# Fitting a minibinder to the methionine-rich face of Protein C10

A phenylalanine stands out on one helix of the target, its aromatic ring set in a surface unusually rich in methionine. The target is Protein C10 from an unclassified Amoebophrya, and the sequence used here may be a single domain of it. The binder is a helical minibinder of 86 residues. All structures and effects on binding below come from computation, with nothing measured at the bench.

Target sequence: MPPQLTPEQAKTALDEIWNRFQQPGNKKKLTDLVDECNNAENPMMAKMQKFPAAVTEIVGDLMAALGFQETELMMGVFQIQMHAAKDPDMQHKVGFLMQAFTGNMPSEKSCDAGCCEAEVCD

Starting binder sequence: MSEKELEEIFERILDKALRRFERKRKKLKSKRDRRKLNGLEFLFMLVVRTAWKAILKESGGALDEDEVEAFEEWADELADEALDAV

The phenylalanine is target F78. The site around it is mostly helical, apart from a loop at target E70, T71 and E72. The starting design has no dependable modelled position on the target. It serves as the first reference, the best design so far, from which each variant is made and against which it is judged.

## Helix 2 and the target loop

The replacement T50Q, in binder helix 2, greatly outperforms the reference in silico. With threonine here the complex is unresolved, whereas Q50 rests against target T71 and M74 and forms a hydrogen bond to the backbone of M74. Glutamine is longer and more flexible than threonine, which plausibly lets it lie along the surface and bring its amide to the main chain. T50Q is carried forward.

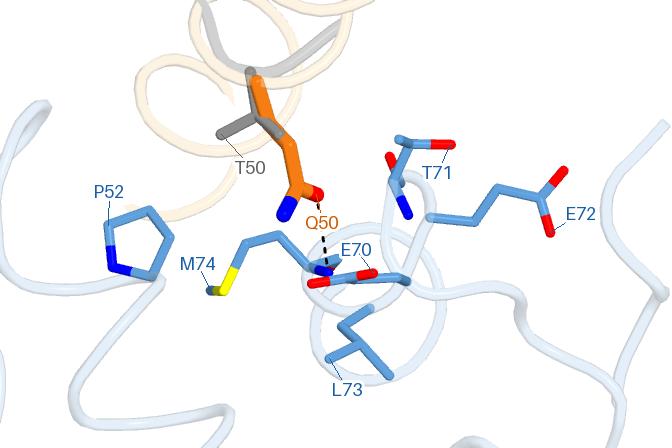
T50Q near target T71 and M74, with the old side chain in gray, the new one in orange and target residues in blue. Only one of the repeated predictions is pictured each time, with dashes for its possible hydrogen bonds; only those that persist from model to model count as bonds in the text.

With Q50Y at the same position, predicted binding is much weaker. The glutamine's hydrogen bond and its contacts with target T71 and M74 give way to a complex that cannot be placed reliably. Tyrosine has both reach and a polar tip, but its rigid ring probably cannot follow the path of a slender amide side chain. Q50 stays.

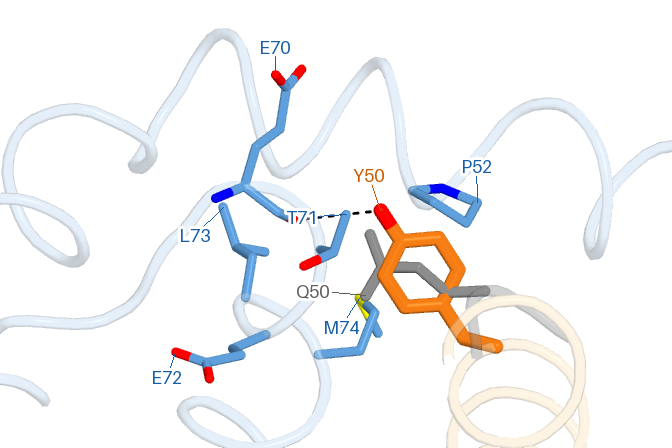
Q50Y beside target E70, T71 and M74.

## The binder's charged surface

R34K in helix 2, made together with D66R in helix 3, is favored by the calculation. Neither binder position holds a lasting contact with the target before or after, so contacts do not explain the gain. The first replacement keeps a positive charge and the second reverses a negative one, but their effects cannot be separated. Both enter the reference.

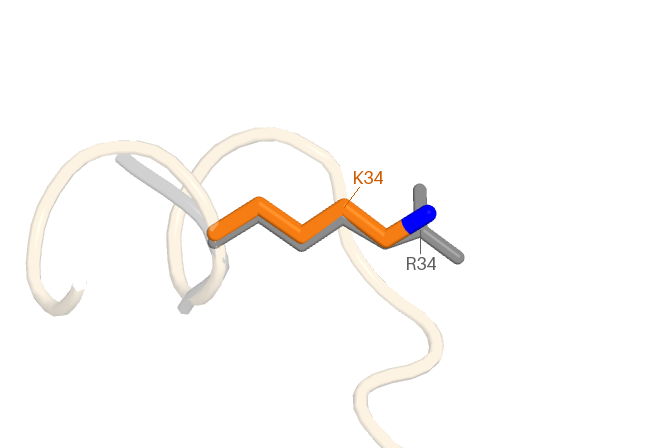
R34K, with no target residue near enough to be drawn.

K31E, also in helix 2, leaves predicted binding about the same. Neither lysine nor glutamate engages the target consistently, which fits the indifference to charge here. Elsewhere, binder L14 in helix 1 comes to rest on target M48, without an evident benefit. The reference keeps K31.

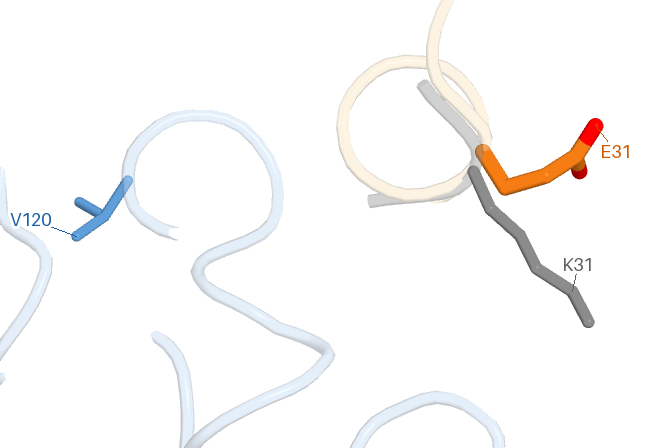
K31E, with target V120 drawn.

## The hydrophobic center

F42S, in helix 2, underperforms in silico by a wide margin. Binder F42 nestles among target M44, K47, F51 and T102, where a ring can meet methionine, another ring and the hydrocarbon stem of lysine. With serine, the model no longer settles on a bound arrangement. A small polar side chain presumably leaves too much of this patch uncovered, and F42 is retained.

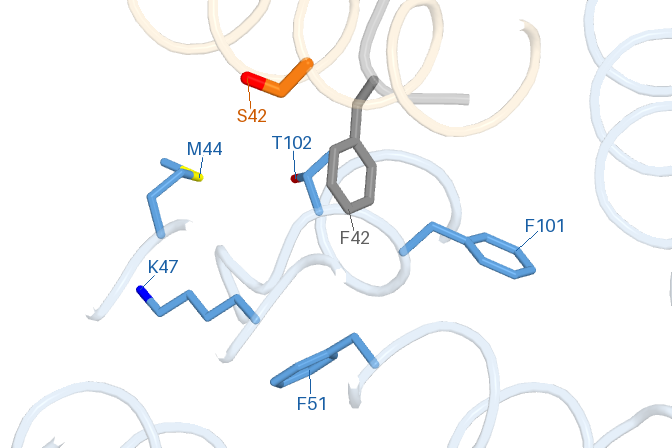
F42S among target M44, K47, F51, F101 and T102.

The calculation strongly disfavors A82Y, in helix 3. The methyl group of binder A82 lies against target F78, while the tyrosine variant has no reliable docking position. Two aromatic rings can pair well, but a gap that suits alanine probably has no room for a second ring. The variant is dropped.

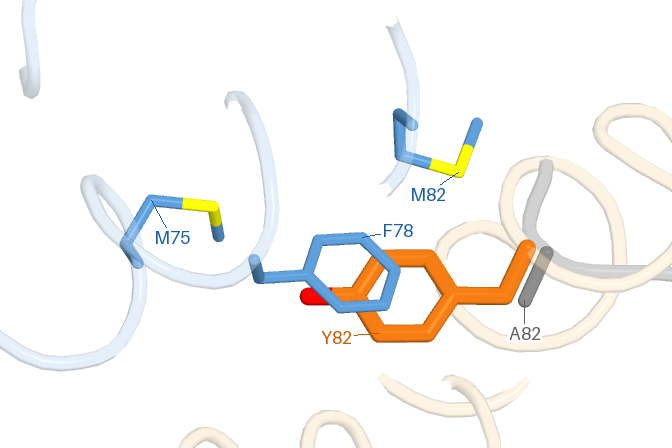
A82Y near target M75, F78 and M82, with the variant laid onto the earlier design's pose.

Predicted binding is stronger with L43T, in helix 2. The leucine touches target V77, F78, Q81 and M98. Threonine gives up M98, keeps the others and adds a hydrogen bond to Q81, while the backbone of binder G39 also gains a hydrogen bond to Q81. The methyl and hydroxyl of threonine seem well matched to a spot where an amide borders nonpolar residues, and its smaller size may let the helix sit closer. L43T joins the reference.

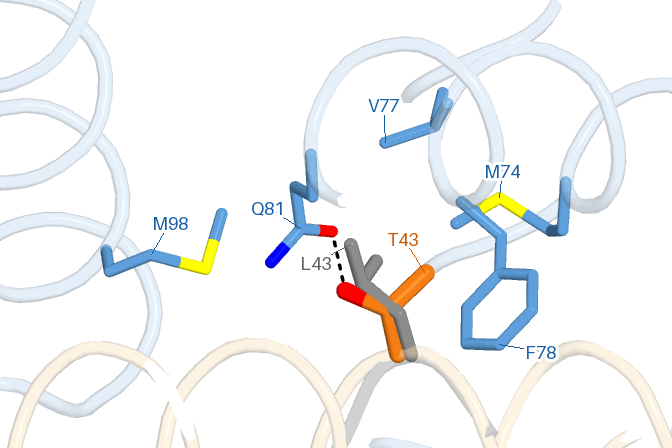
L43T facing target V77, F78, Q81 and M98.

## Around the edges of the center

The helix 2 pair R32E and I55M makes no appreciable difference in silico. Binder R32 only grazes target Q91, and glutamate loses that slight contact. Position 55 has no persistent partner on the target as either isoleucine or methionine. Both positions appear peripheral, and neither replacement is kept.

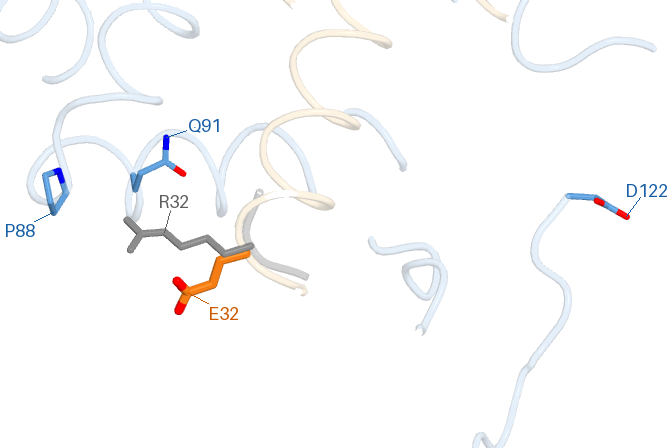
R32E, with target P88, Q91 and D122 drawn.

A82G, in helix 3, makes predicted binding much weaker. Where alanine sits against target F78, glycine only brushes F78 and M82. Binder F42 picks up target T102, but binder L40 loses target M82, and binder Q50 loses a hydrogen bond that it makes in this reference to the backbone of target L73. Removing the methyl may loosen the fit, and glycine also tends to destabilize helices. The reference keeps alanine.

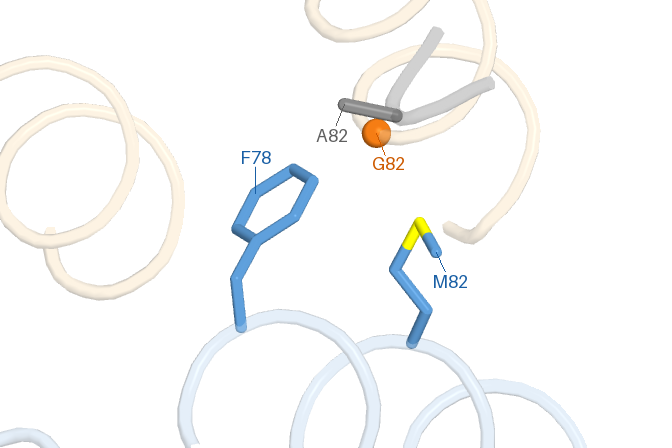
A82G next to target F78 and M82.

## The faces of helices 2 and 3

Together, T43V and M45Q in helix 2 are heavily disfavored by the calculation. In the reference, binder T43 meets target V77, F78 and Q81, and binder M45 meets target M44 and M48. In the variant the binder shifts, and neither new residue keeps a stable contact. Hydrogen bonds from binder K36 and Q50 to the backbones of target A85 and L73, respectively, also disappear. Valine lacks the hydroxyl that can bond to Q81, and glutamine puts an amide against methionines, so either or both could be responsible. The pair is discarded.

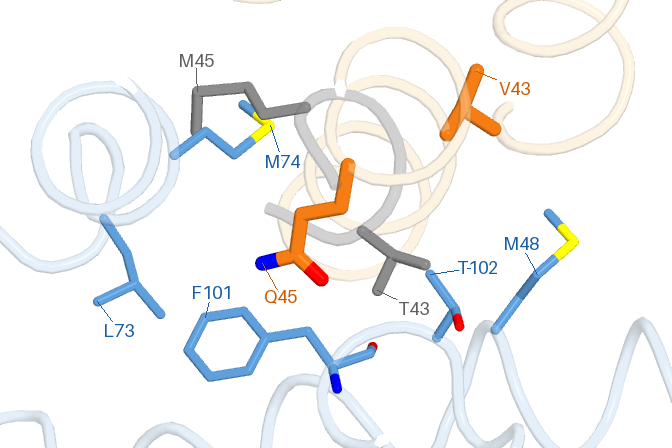
T43V and M45Q, with target M48, L73, M74, F101 and T102 drawn and the old binder laid onto the new pose.

W74F, in helix 3, performs on a par with the reference in silico. Both side chains lean on target M75, suggesting that the smaller ring is enough for this methionine. The reference retains tryptophan.

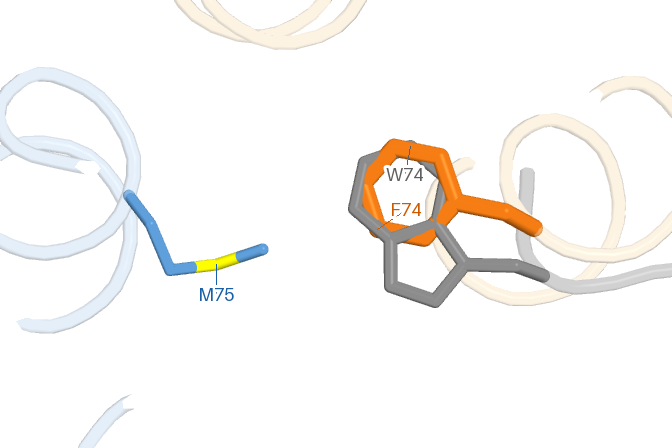
W74F against target M75.

For R32K combined with T43E, both in helix 2, predicted binding is far weaker. The faint contact of binder R32 with target Q91 and the fit of binder T43 against target V77, F78 and Q81 are replaced by an uncertain complex. Glutamate is the likelier cause, since it brings a charge into a largely nonpolar spot and position 32 has already tolerated a more drastic change. No variant isolates it, however, and neither replacement is adopted.

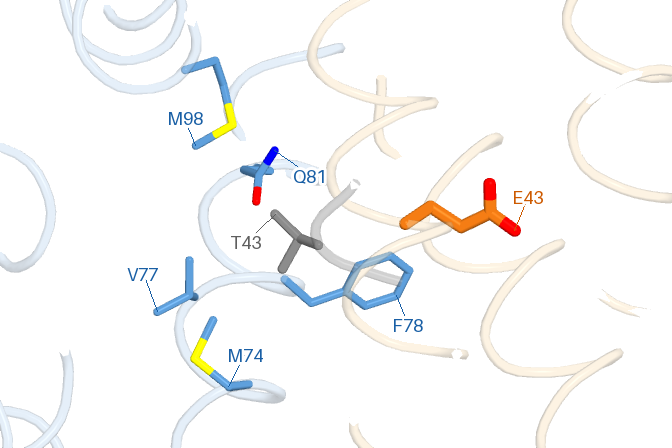
T43E near target V77, F78 and Q81, with the variant laid onto the earlier design's pose.

F42M, in helix 2, underperforms the reference in silico. The phenylalanine here contacts target M44, K47, F51 and F101, and methionine keeps these except for K47. The penalty is milder than with serine, suggesting that nonpolar bulk does part of the job and a broad ring does it better. F42 remains.

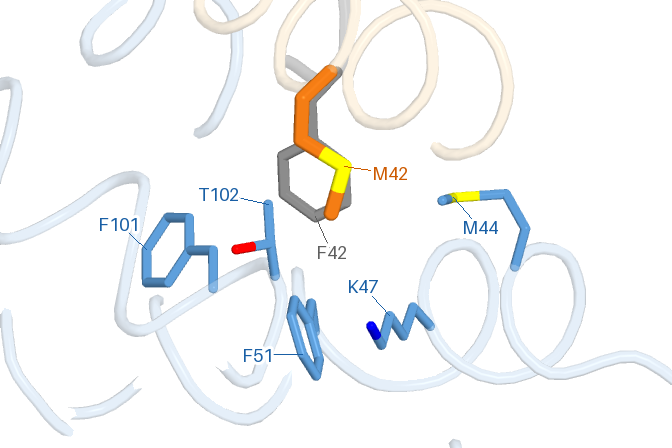
F42M among target M44, K47, F51 and F101.

The calculation sharply disfavors A85Q, near the end of helix 3. Binder A85 lightly touches target M82, A85 and K86, while glutamine presses more firmly on M82. Along helix 2, however, binder F42, T43 and M45 lose their contacts with target M44, V77 and M48, respectively. The longer side chain may tilt the binder, gaining locally at the expense of the center. Alanine stays.

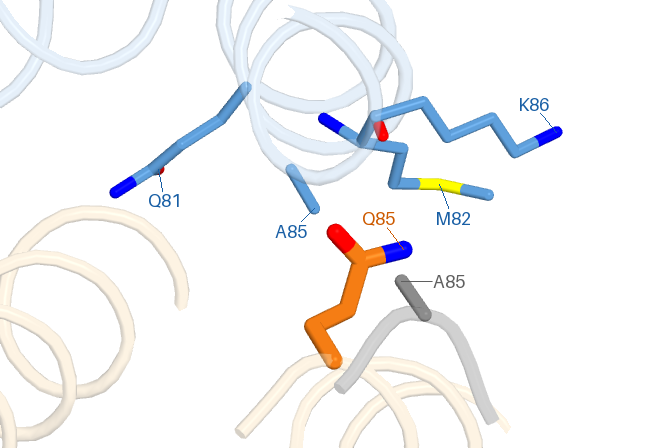
A85Q near target M82, A85 and K86.

R49Y in helix 2, combined with A82G in helix 3, outperforms the reference in silico. Binder R49 touches only target M48, whereas tyrosine spreads across target M45, M48 and Q49. Glycine again just skims target F78 and M82 in place of alanine's firmer contact with F78. Binder F44 now reaches F78, and binder Q50 loses its bond to the backbone of target L73.

Because A82G alone is strongly disfavored on the same reference, the improvement points to tyrosine, whose flat ring likely suits the methionines better than charged arginine does. R49Y is not tested with alanine at 82, so whether glycine helps or is merely tolerated remains open. Both replacements are carried forward.

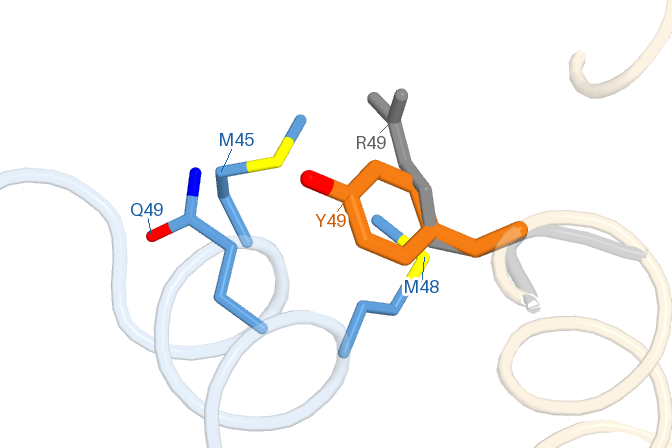
R49Y over target M45, M48 and Q49.

With D84Y, near the end of helix 3, predicted binding is essentially unchanged. The aspartate has only a marginal contact with target K86, and tyrosine finds no regular partner. An aromatic ring seems to add little without a surface to cover, and D84 is kept.

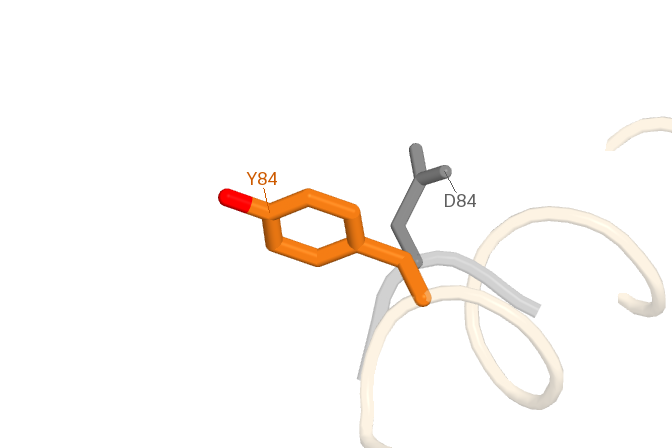
D84Y, with no target residue within drawing range.

## The assembled interface

The best design overall carries R34K, L43T, R49Y, T50Q, D66R and A82G. Its predicted binding is far stronger than that of the start, and its interface is modelled with confidence.

Final binder sequence: MSEKELEEIFERILDKALRRFERKRKKLKSKRDKRKLNGLEFTFMLVVYQAWKAILKESGGALDEREVEAFEEWADELADEGLDAV

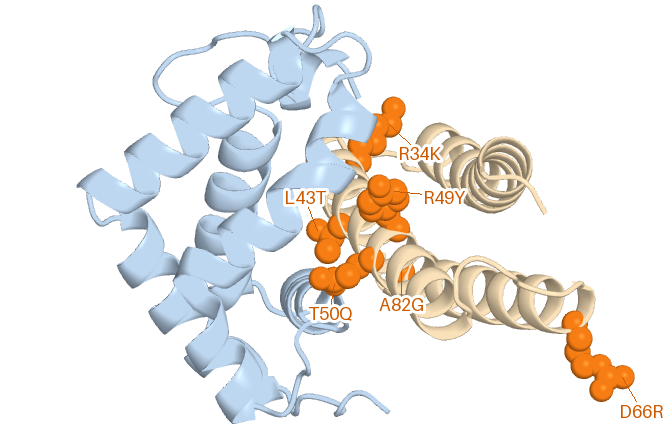
The whole final complex, with the target in pale blue, the binder in pale orange and the side chains that differ from the start as orange spheres.

The predictions favor an interface carried by binder helix 2, with mostly nonpolar side chains and a few well-placed polar groups. They prefer phenylalanine at binder position 42, against target M44, K47, F51 and F101, and tyrosine at 49, over target M45, M48 and Q49. Threonine is favored at 43, where it bonds to target Q81. Glutamine is favored at 50, where it finally bonds to the backbones of target E70 and M74.

Around these, binder L40, F44, V47 and L78 cover target F78, while binder L14, M45 and L46 meet target M48. These contacts are seen in the model but not tested individually. Helix 3 is predicted to do best with small residues at 82 and 85, with glycine at 82 favored only alongside Y49.

The calculations argue against a smaller side chain at binder position 42, tyrosine at 50 or 82, and glutamine at 85. Less certainly, since these come in pairs, they warn against valine or glutamate at 43 and glutamine at 45. The replacements tried at 31, 55, 74 and 84 offer no predicted gain.